# Side-chain replacements in a minibinder against a DUF2867 protein

The target is a DUF2867 domain-containing protein, and the sequence used here may be one domain of it. The site combines a largely hydrophobic helical surface, bordered by arginines, with neighbouring strands. The binder is a 63-residue minibinder with a short N-terminal strand, a proline-rich loop and two helices. All structures and changes in binding described here are computed, and none has been measured.

Target: METVLPGAHYTDTFSRPINETATPEQWARALFGDVPGPGARLIWRGLLGLRLSRGPSAETVAGWRIAERGDDWIRLETTSWFLTANLLVTAADDRLTLSTYLRYDRRIGYLVWPPLSAVHRRLAPGLLRDAKLRP

Starting binder: NDDDIEPTPSPPGPPGSKKVHKIVLRAVIDIVEYILENGDLSDASRRALERLLDALKEVLDAL

This is the structural model for those sequences.
């Protein structure tokens, strides 16, 4: 896999070891939940304007559309009026990896996302640490 | 358990002043504090927003 989001202006990647076997979708739901949480509703939908579906669905994770599924990965995507955003969750080689890709479709993205990206990078390790698979 | 967090790439420094970044962060902090103070939140939702608030304040303090 080479380019998740062509023209991305921002990327980051966080990973941790795992000792459980599960599908990438199961891991994505462990990371983010089936429906958007309060942080997702405030930051993703409220501030970034990202489209998030409200209810649980086989075609969404935390309101993000499941765009593609591979053997060891799942790609989530959504857009707003000024951003295109992708999340890639990879569960391979005994590692859980979360990669974030944003493209700024309008200039305001250069003002809004950078401070929020610092917050995202502060929270991402805890997100990975706290992900729990369901029975 | 030790999380081996792979290094995050340094984001490019966007054009713009720290003043604008502080304004954005301050606005978000105000909204989160308002929700925590006035919202009807489950315990889980409250804890999630409190973690977000702490991260926001840490980033603001570092500017």
């Amino acid at each position: 896999m080479e380019t998740v989001l062509p023209g991305a202006h921002y990327t980051d990647t966080f990973s941790r070891p795992i000792n459980e076997t599960a599908t990438p979708e199961q891991w994505a739901r462990a990371l983010f939940g089936d429906v958007p949480g309060p942080g997702a509703r405030l930051i993703w939908r409220g501030l970034l304007g990202l489209r998030l579906s409200r209810g649980p669905s086989a075609e969404t994770v935390a309101g993000w559309r499941i765009a593609e599924r591979g053997d060891d990965w799942i790609r989530l995507e959504t857009t707003s009026w000024f951003l295109t955003a992708n999340l890639l969750v990879t569960a391979a080689d005994d590692r859980l990896t979360l990669s974030t890709y944003l493209r700024y479709d309008r200039r305001i993205g250069y003002l809004v996302w950078p401070p929020l990206s610092a917050v995202h990078r502060r929270l991402a390790p805890g997100l990975l640490r706290d992900a729990k698979l369901r029975p | 358990n030790d999380d081996d967090i792979e290094p995050t790439p340094s984001p490019p420094g966007p054009p713009g002043s720290k003043k604008v970044h502080k304004i954005v962060l301050r606005a978000v902090i105000d909204i989160v504090e308002y929700i925590l103070e006035n919202g009807d939140l489950s315990d889980a939702s409250r804890r999630a927003l409190e973690r977000l608030l702490d991260a926001l304040k840490e980033v603001l303090d570092a500017l």

At the outset, the binder's strand lies near target Phe14 and Arg95, and its loop touches target Tyr10. Its first helix meets target Leu47, Leu111 and Pro115, while its second runs across Pro38, Ile43, Ala118, Val119, Arg122 and Leu123. Each mutant is made from the best design so far and compared with it.

## L52A

L52A weakens predicted binding. Leu52, in the binder's second helix, packs against target Ile43, and with alanine there the binder has no reliably modelled pose. A methyl group probably cannot reach far enough to cover this hydrophobic spot. Leucine stays.

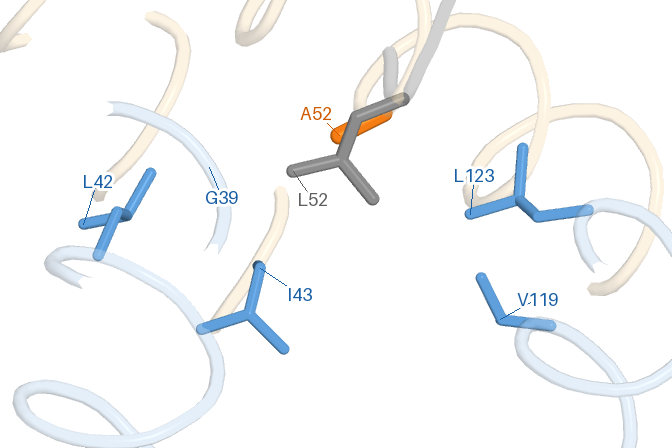
L52A near target Ile43, Val119 and Leu123, with the old side chain gray, the new one orange and target residues blue. Throughout, dashed lines are the polar contacts of just the one model drawn; the description keeps to bonds found in a majority of the models.

## L52G

With L52G, predicted affinity decreases, and the binder's placement is again uncertain. Glycine removes the side chain that met target Ile43 and also tends to destabilize helices. Since helix-friendly alanine loses too, the missing hydrophobic bulk is the likelier shared cause.

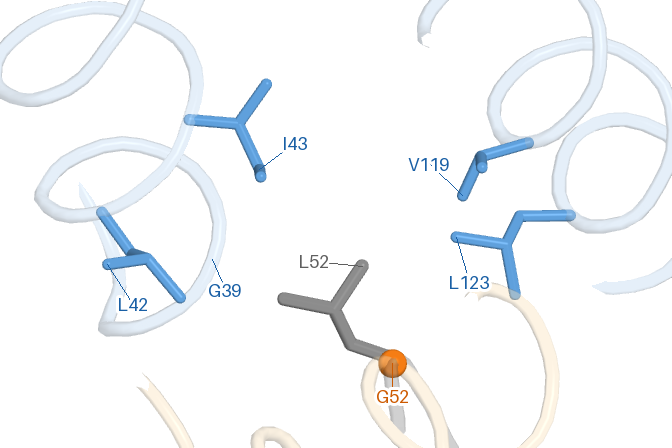
L52G with target Leu42, Ile43, Val119 and Leu123.

## G16A/A27V

The G16A/A27V mutant leaves predicted binding about the same. Neither original residue holds a steady contact with the target. Ala16, in the binder's loop, now grazes target Tyr110 and Leu111, while Val27 in the first helix still makes no lasting contact. Binder Glu6 gains a backbone hydrogen bond with target Ser15, and binder Pro14 meets Tyr110, without evident benefit. Neither replacement is kept.

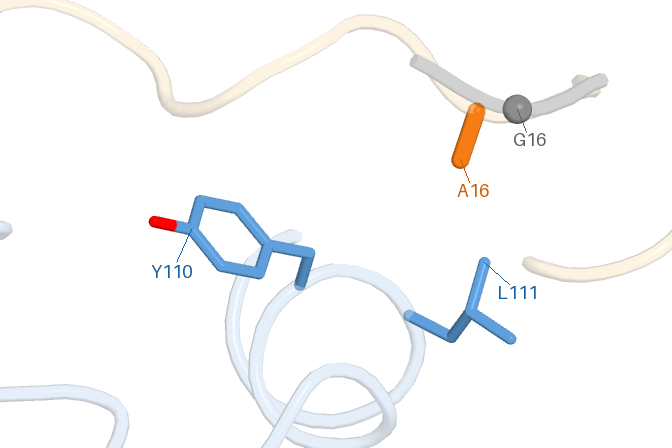
G16A beside target Tyr110 and Leu111.

## L56A

Predicted binding is much stronger with L56A. Leu56, in the binder's second helix, packs on target Val119, which alanine hardly reaches. The gains appear along the first helix: Val24 meets target Leu116, Val28 moves from Leu47 to Ile43, and Ile31 reaches Leu42. I infer that the smaller side chain lets the helices settle more closely onto the target. This becomes the best design so far.

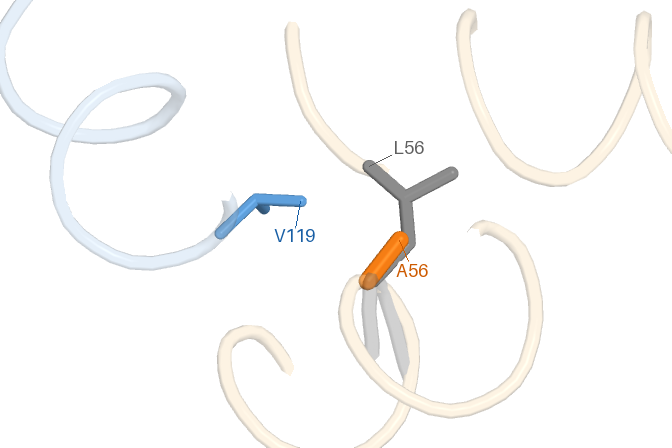
L56A next to target Val119.

## V28Q

V28Q lowers predicted affinity. Val28, in the binder's first helix, rests on target Ile43, whereas glutamine lies against Leu116 and hydrogen-bonds to the backbone of Val112. Other contacts rearrange, including a new salt bridge from binder Asp2 to target Arg129, but binder Val24 and Ile31 lose their packing on Leu116 and Leu42. The new polar contacts apparently do not repay the disturbed hydrophobic fit, so valine stays.

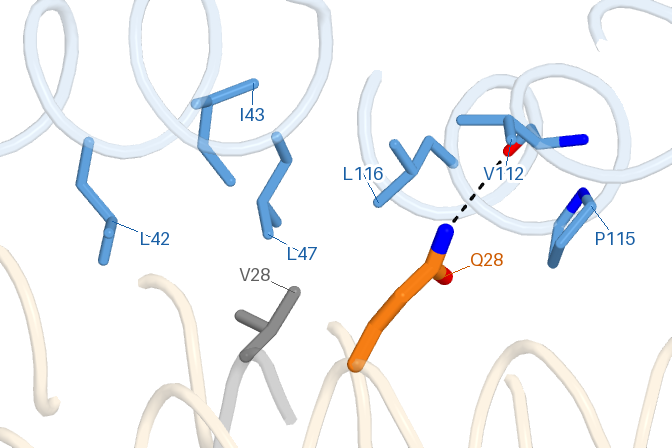
V28Q among target Ile43, Val112 and Leu116.

## D3V/V59A

Predicted affinity increases with D3V/V59A. In the binder's strand, Asp3 has no steady partner, while valine packs on target Phe14 and Pro125. In the second helix, Ala59 keeps the contacts of Val59 with target Ala118 and Arg122 but gives up Val119.

The strand also pairs more fully: binder Asp4 and Glu6 form backbone hydrogen bonds with target Ser15 and Thr13, and Asp4 makes a salt bridge with Arg95. Valine suits strands and alanine suits helices, so either replacement could contribute. Both are carried forward.

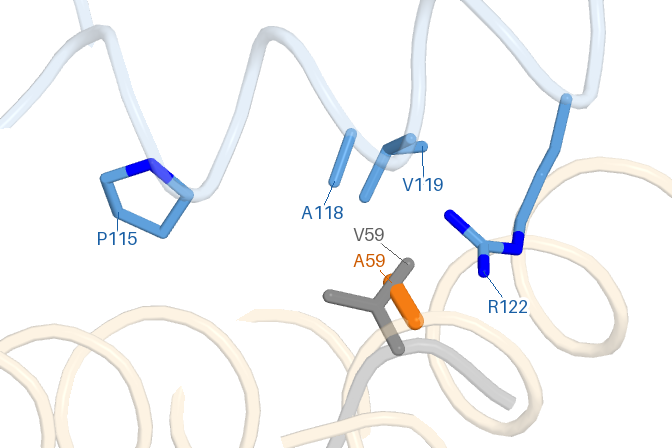
V59A with target Ala118, Val119 and Arg122.

## D4P/L49F

D4P/L49F makes predicted binding much weaker. On the binder's strand, Pro4 loses the backbone bond to target Ser15 and the salt bridge to Arg95, only brushing these residues, and Val3 comes off target Phe14. In the second helix, Phe49 sits on target Pro38 as leucine did. Proline lacks an amide hydrogen and fits poorly in paired strands, which makes it my main suspect, though the phenylalanine may share the blame. Both are discarded.

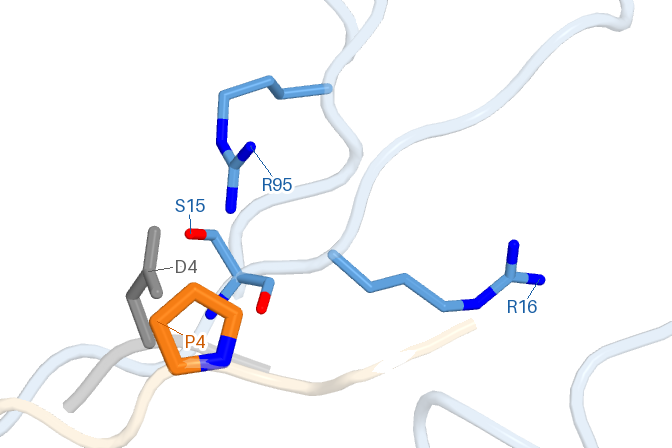
D4P near target Ser15, Arg16 and Arg95.

## D4N/V32I

For D4N/V32I, predicted binding is weaker. Neutral Asn4 in the binder's strand keeps neither the Arg95 salt bridge nor the Ser15 backbone bond, and lies loosely by target Thr13 and Phe14. In the first helix, Ile32 packs on target Leu42, which valine only skimmed. The cost could come from the looser strand or the added bulk, and the pair is dropped.

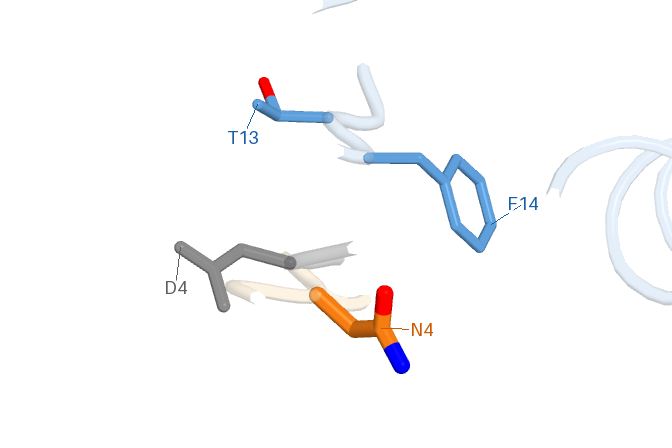
D4N by target Thr13 and Phe14, with the old binder laid onto the new pose.

## D4Y

D4Y produces little change in predicted affinity. Tyrosine also gives up the aspartate's bonds to target Ser15 and Arg95, making only glancing contact with Thr13, Phe14 and Ser15, and binder Val3 leaves Phe14. Those interactions therefore seem dispensable, and their loss alone is unlikely to explain the two preceding mutants. Asp4 remains in the best design so far.

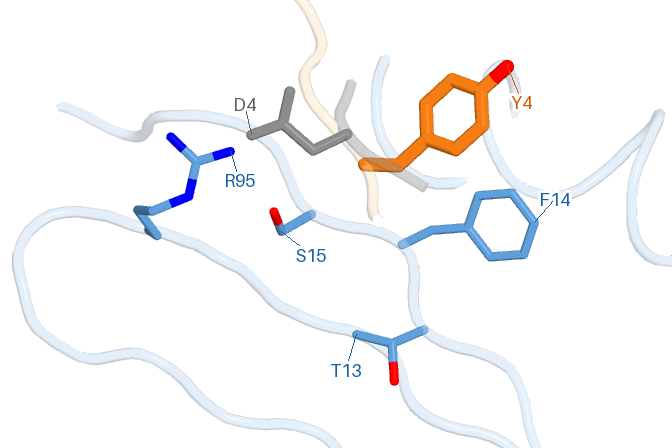
D4Y with target Thr13, Phe14, Ser15 and Arg95.

## N1D/D2S/L49M

Predicted binding is essentially unchanged by N1D/D2S/L49M. At the binder's tip, Asn1 packs on target Arg129, while aspartate scarcely touches it. Ser2 is as loosely associated with target Ser15, Arg16 and Pro17 as Asp2 was. Methionine takes over from leucine on target Pro38, a plausible exchange between similarly sized hydrophobic residues. None is kept.

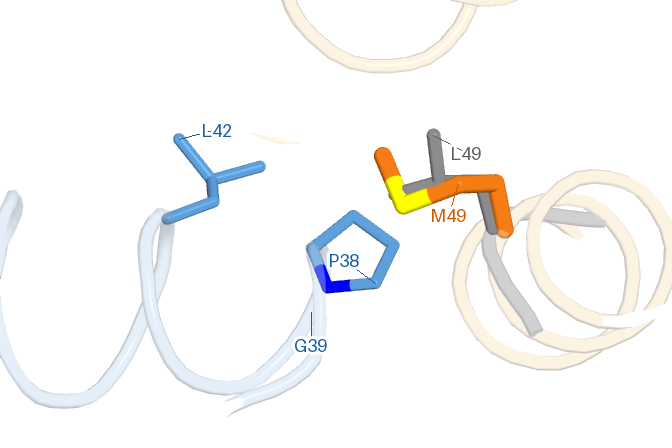
L49M beside target Pro38, Gly39 and Leu42.

## V28D

Predicted affinity decreases with V28D. Aspartate lies against target Leu47 instead of Ile43, and along the same binder helix Val24, Leu25 and Ile31 lose their contacts with target Leu116, Pro115 and Leu42. New contacts, such as binder Ile35 on Leu42, do not make up for this. As with glutamine, a polar group seems to unsettle the helix on this hydrophobic surface. Valine is retained.

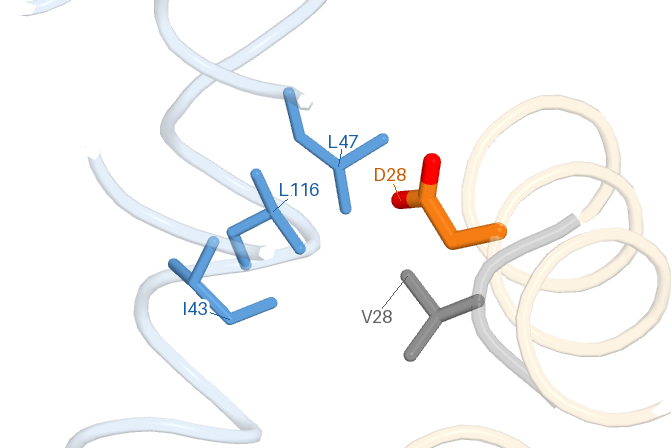
V28D among target Ile43, Leu47 and Leu116.

## D4Y/S10F/V24I

The D4Y/S10F/V24I mutant has stronger predicted binding. In the binder's loop, Ser10 barely reaches target Tyr10, but phenylalanine packs against Tyr10, Trp113, Pro114 and Ser117, a setting well suited to an aromatic ring. In the first helix, Ile24 adds target Val112 to valine's contacts with Pro115 and Leu116. Tyr4 trades the aspartate's polar bonds for packing on target Phe14 and Arg121.

The strand's pairing shifts too, with binder Val3 bonding to the backbone of target Ser15 and Glu6 releasing Thr13. D4Y alone made little difference, which points to the other replacements or to the combination. All three enter the best design so far.

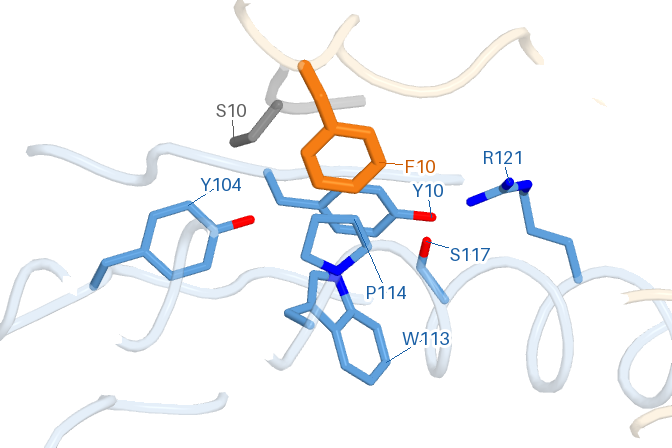
S10F with target Tyr10, Trp113, Pro114 and Ser117, with the old binder laid onto the new pose.

## S45N

S45N has no appreciable effect on predicted binding. Serine and asparagine both rest on target Pro38 from the binder's second helix, and the larger amide finds no new partner. Serine stays.

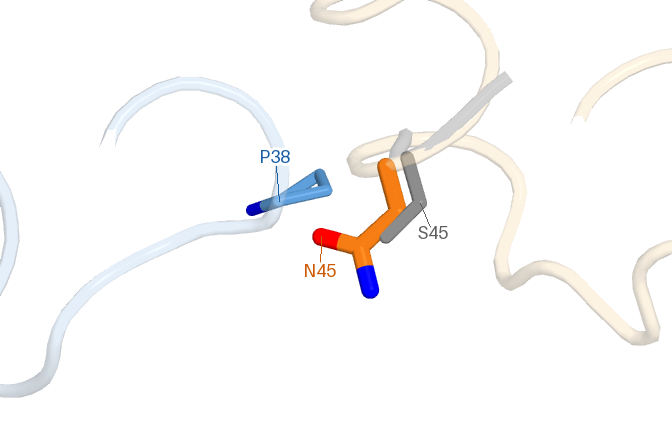
S45N against target Pro38.

## N1D

N1D weakens predicted binding. In this design, binder Asn1 makes a backbone hydrogen bond to target Arg95, whereas aspartate forms a salt bridge with Arg129. The backbone pairing with target Ser15 passes from binder Val3 to Tyr4, Glu6 bonds to Thr13, and binder Pro7 and Thr8 lose their packing on target Arg121 and Tyr10.

The salt bridge may draw the strand out of a better arrangement. That cost would depend on context, since N1D was tolerated earlier alongside D2S and L49M, when it formed no such bridge. Asparagine is kept.

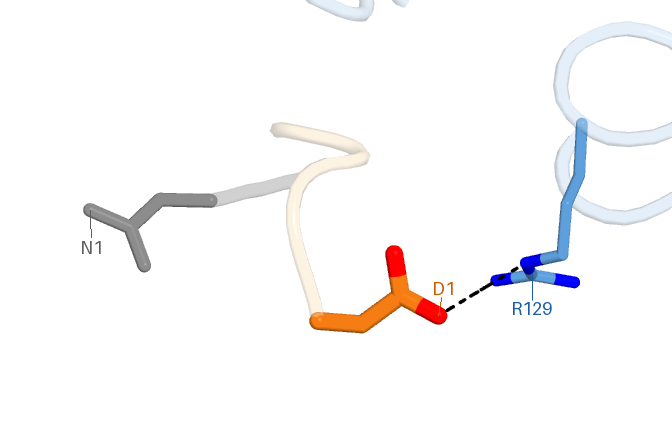
N1D near target Arg129, with the old binder laid onto the new pose.

## H21A/S45N

With H21A/S45N, predicted affinity holds roughly steady. His21 in the binder's first helix covers target Pro114 and Pro115, while alanine keeps only Pro115. Asn45 again sits on Pro38, and binder Pro14 replaces Val20 against target Leu111. Since S45N alone was neutral, the histidine ring seems to add little. The pair is not adopted.

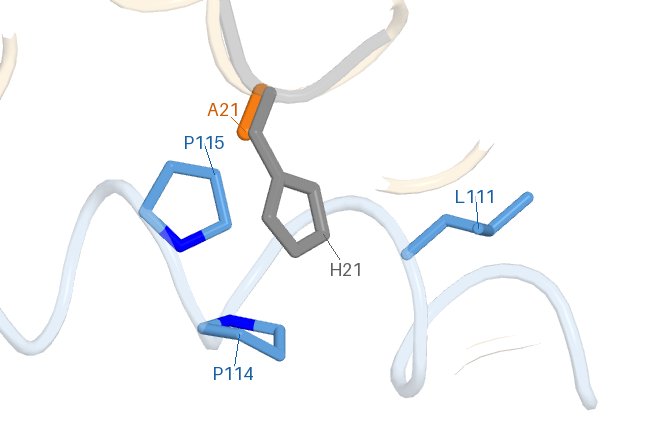
H21A with target Leu111, Pro114 and Pro115.

## I31A

Predicted binding stays about level with I31A. Alanine in the binder's first helix still packs on target Leu42, so the extra bulk of isoleucine appears unnecessary. With no gain, Ile31 remains.

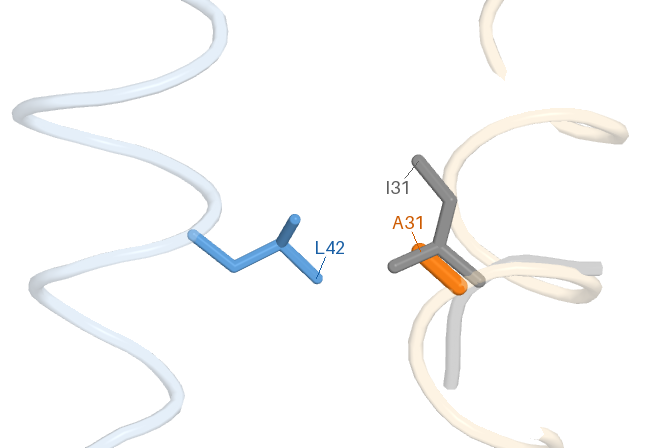
I31A beside target Leu42.

## The resulting design

The best design overall carries D3V/D4Y/S10F/V24I/L56A/V59A. Its predicted binding is much stronger than that of the starting binder, and its interface is modelled with confidence.

Final binder: NDVYIEPTPFPPGPPGSKKVHKIILRAVIDIVEYILENGDLSDASRRALERLLDAAKEALDAL

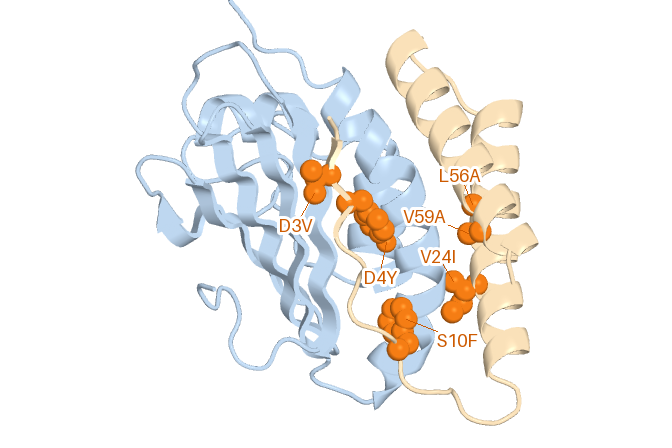
The whole final complex, with the target pale blue, the binder pale orange and side chains that differ from the start as orange spheres.

## What this target wants from a binder

The predictions favor hydrophobic side chains of well-matched size on the binder's helices. Leu52 and Val28 cover target Ile43, and the models disfavor shrinking the first or making the second polar. Alanine is strongly preferred to leucine at binder position 56, by target Val119. Binder Ile24 and Leu25 pack around target Pro115, and Glu58 pairs with Arg122. Positions 21, 31 and 45 tolerate the replacements tried.

At the N-terminal end, the predictions favor a strand whose backbone pairs with target Thr11, Thr13 and Ser15, followed by an aromatic residue at binder position 10 against target Tyr10 and Trp113. The support for Phe10, as for Val3, Tyr4, Ile24 and Ala59, comes only from combined replacements. Proline within the strand is probably best avoided, as is adding an acid at the tip just to reach Arg129: in these models, a new salt bridge or hydrogen bond does not pay when the surrounding packing is lost.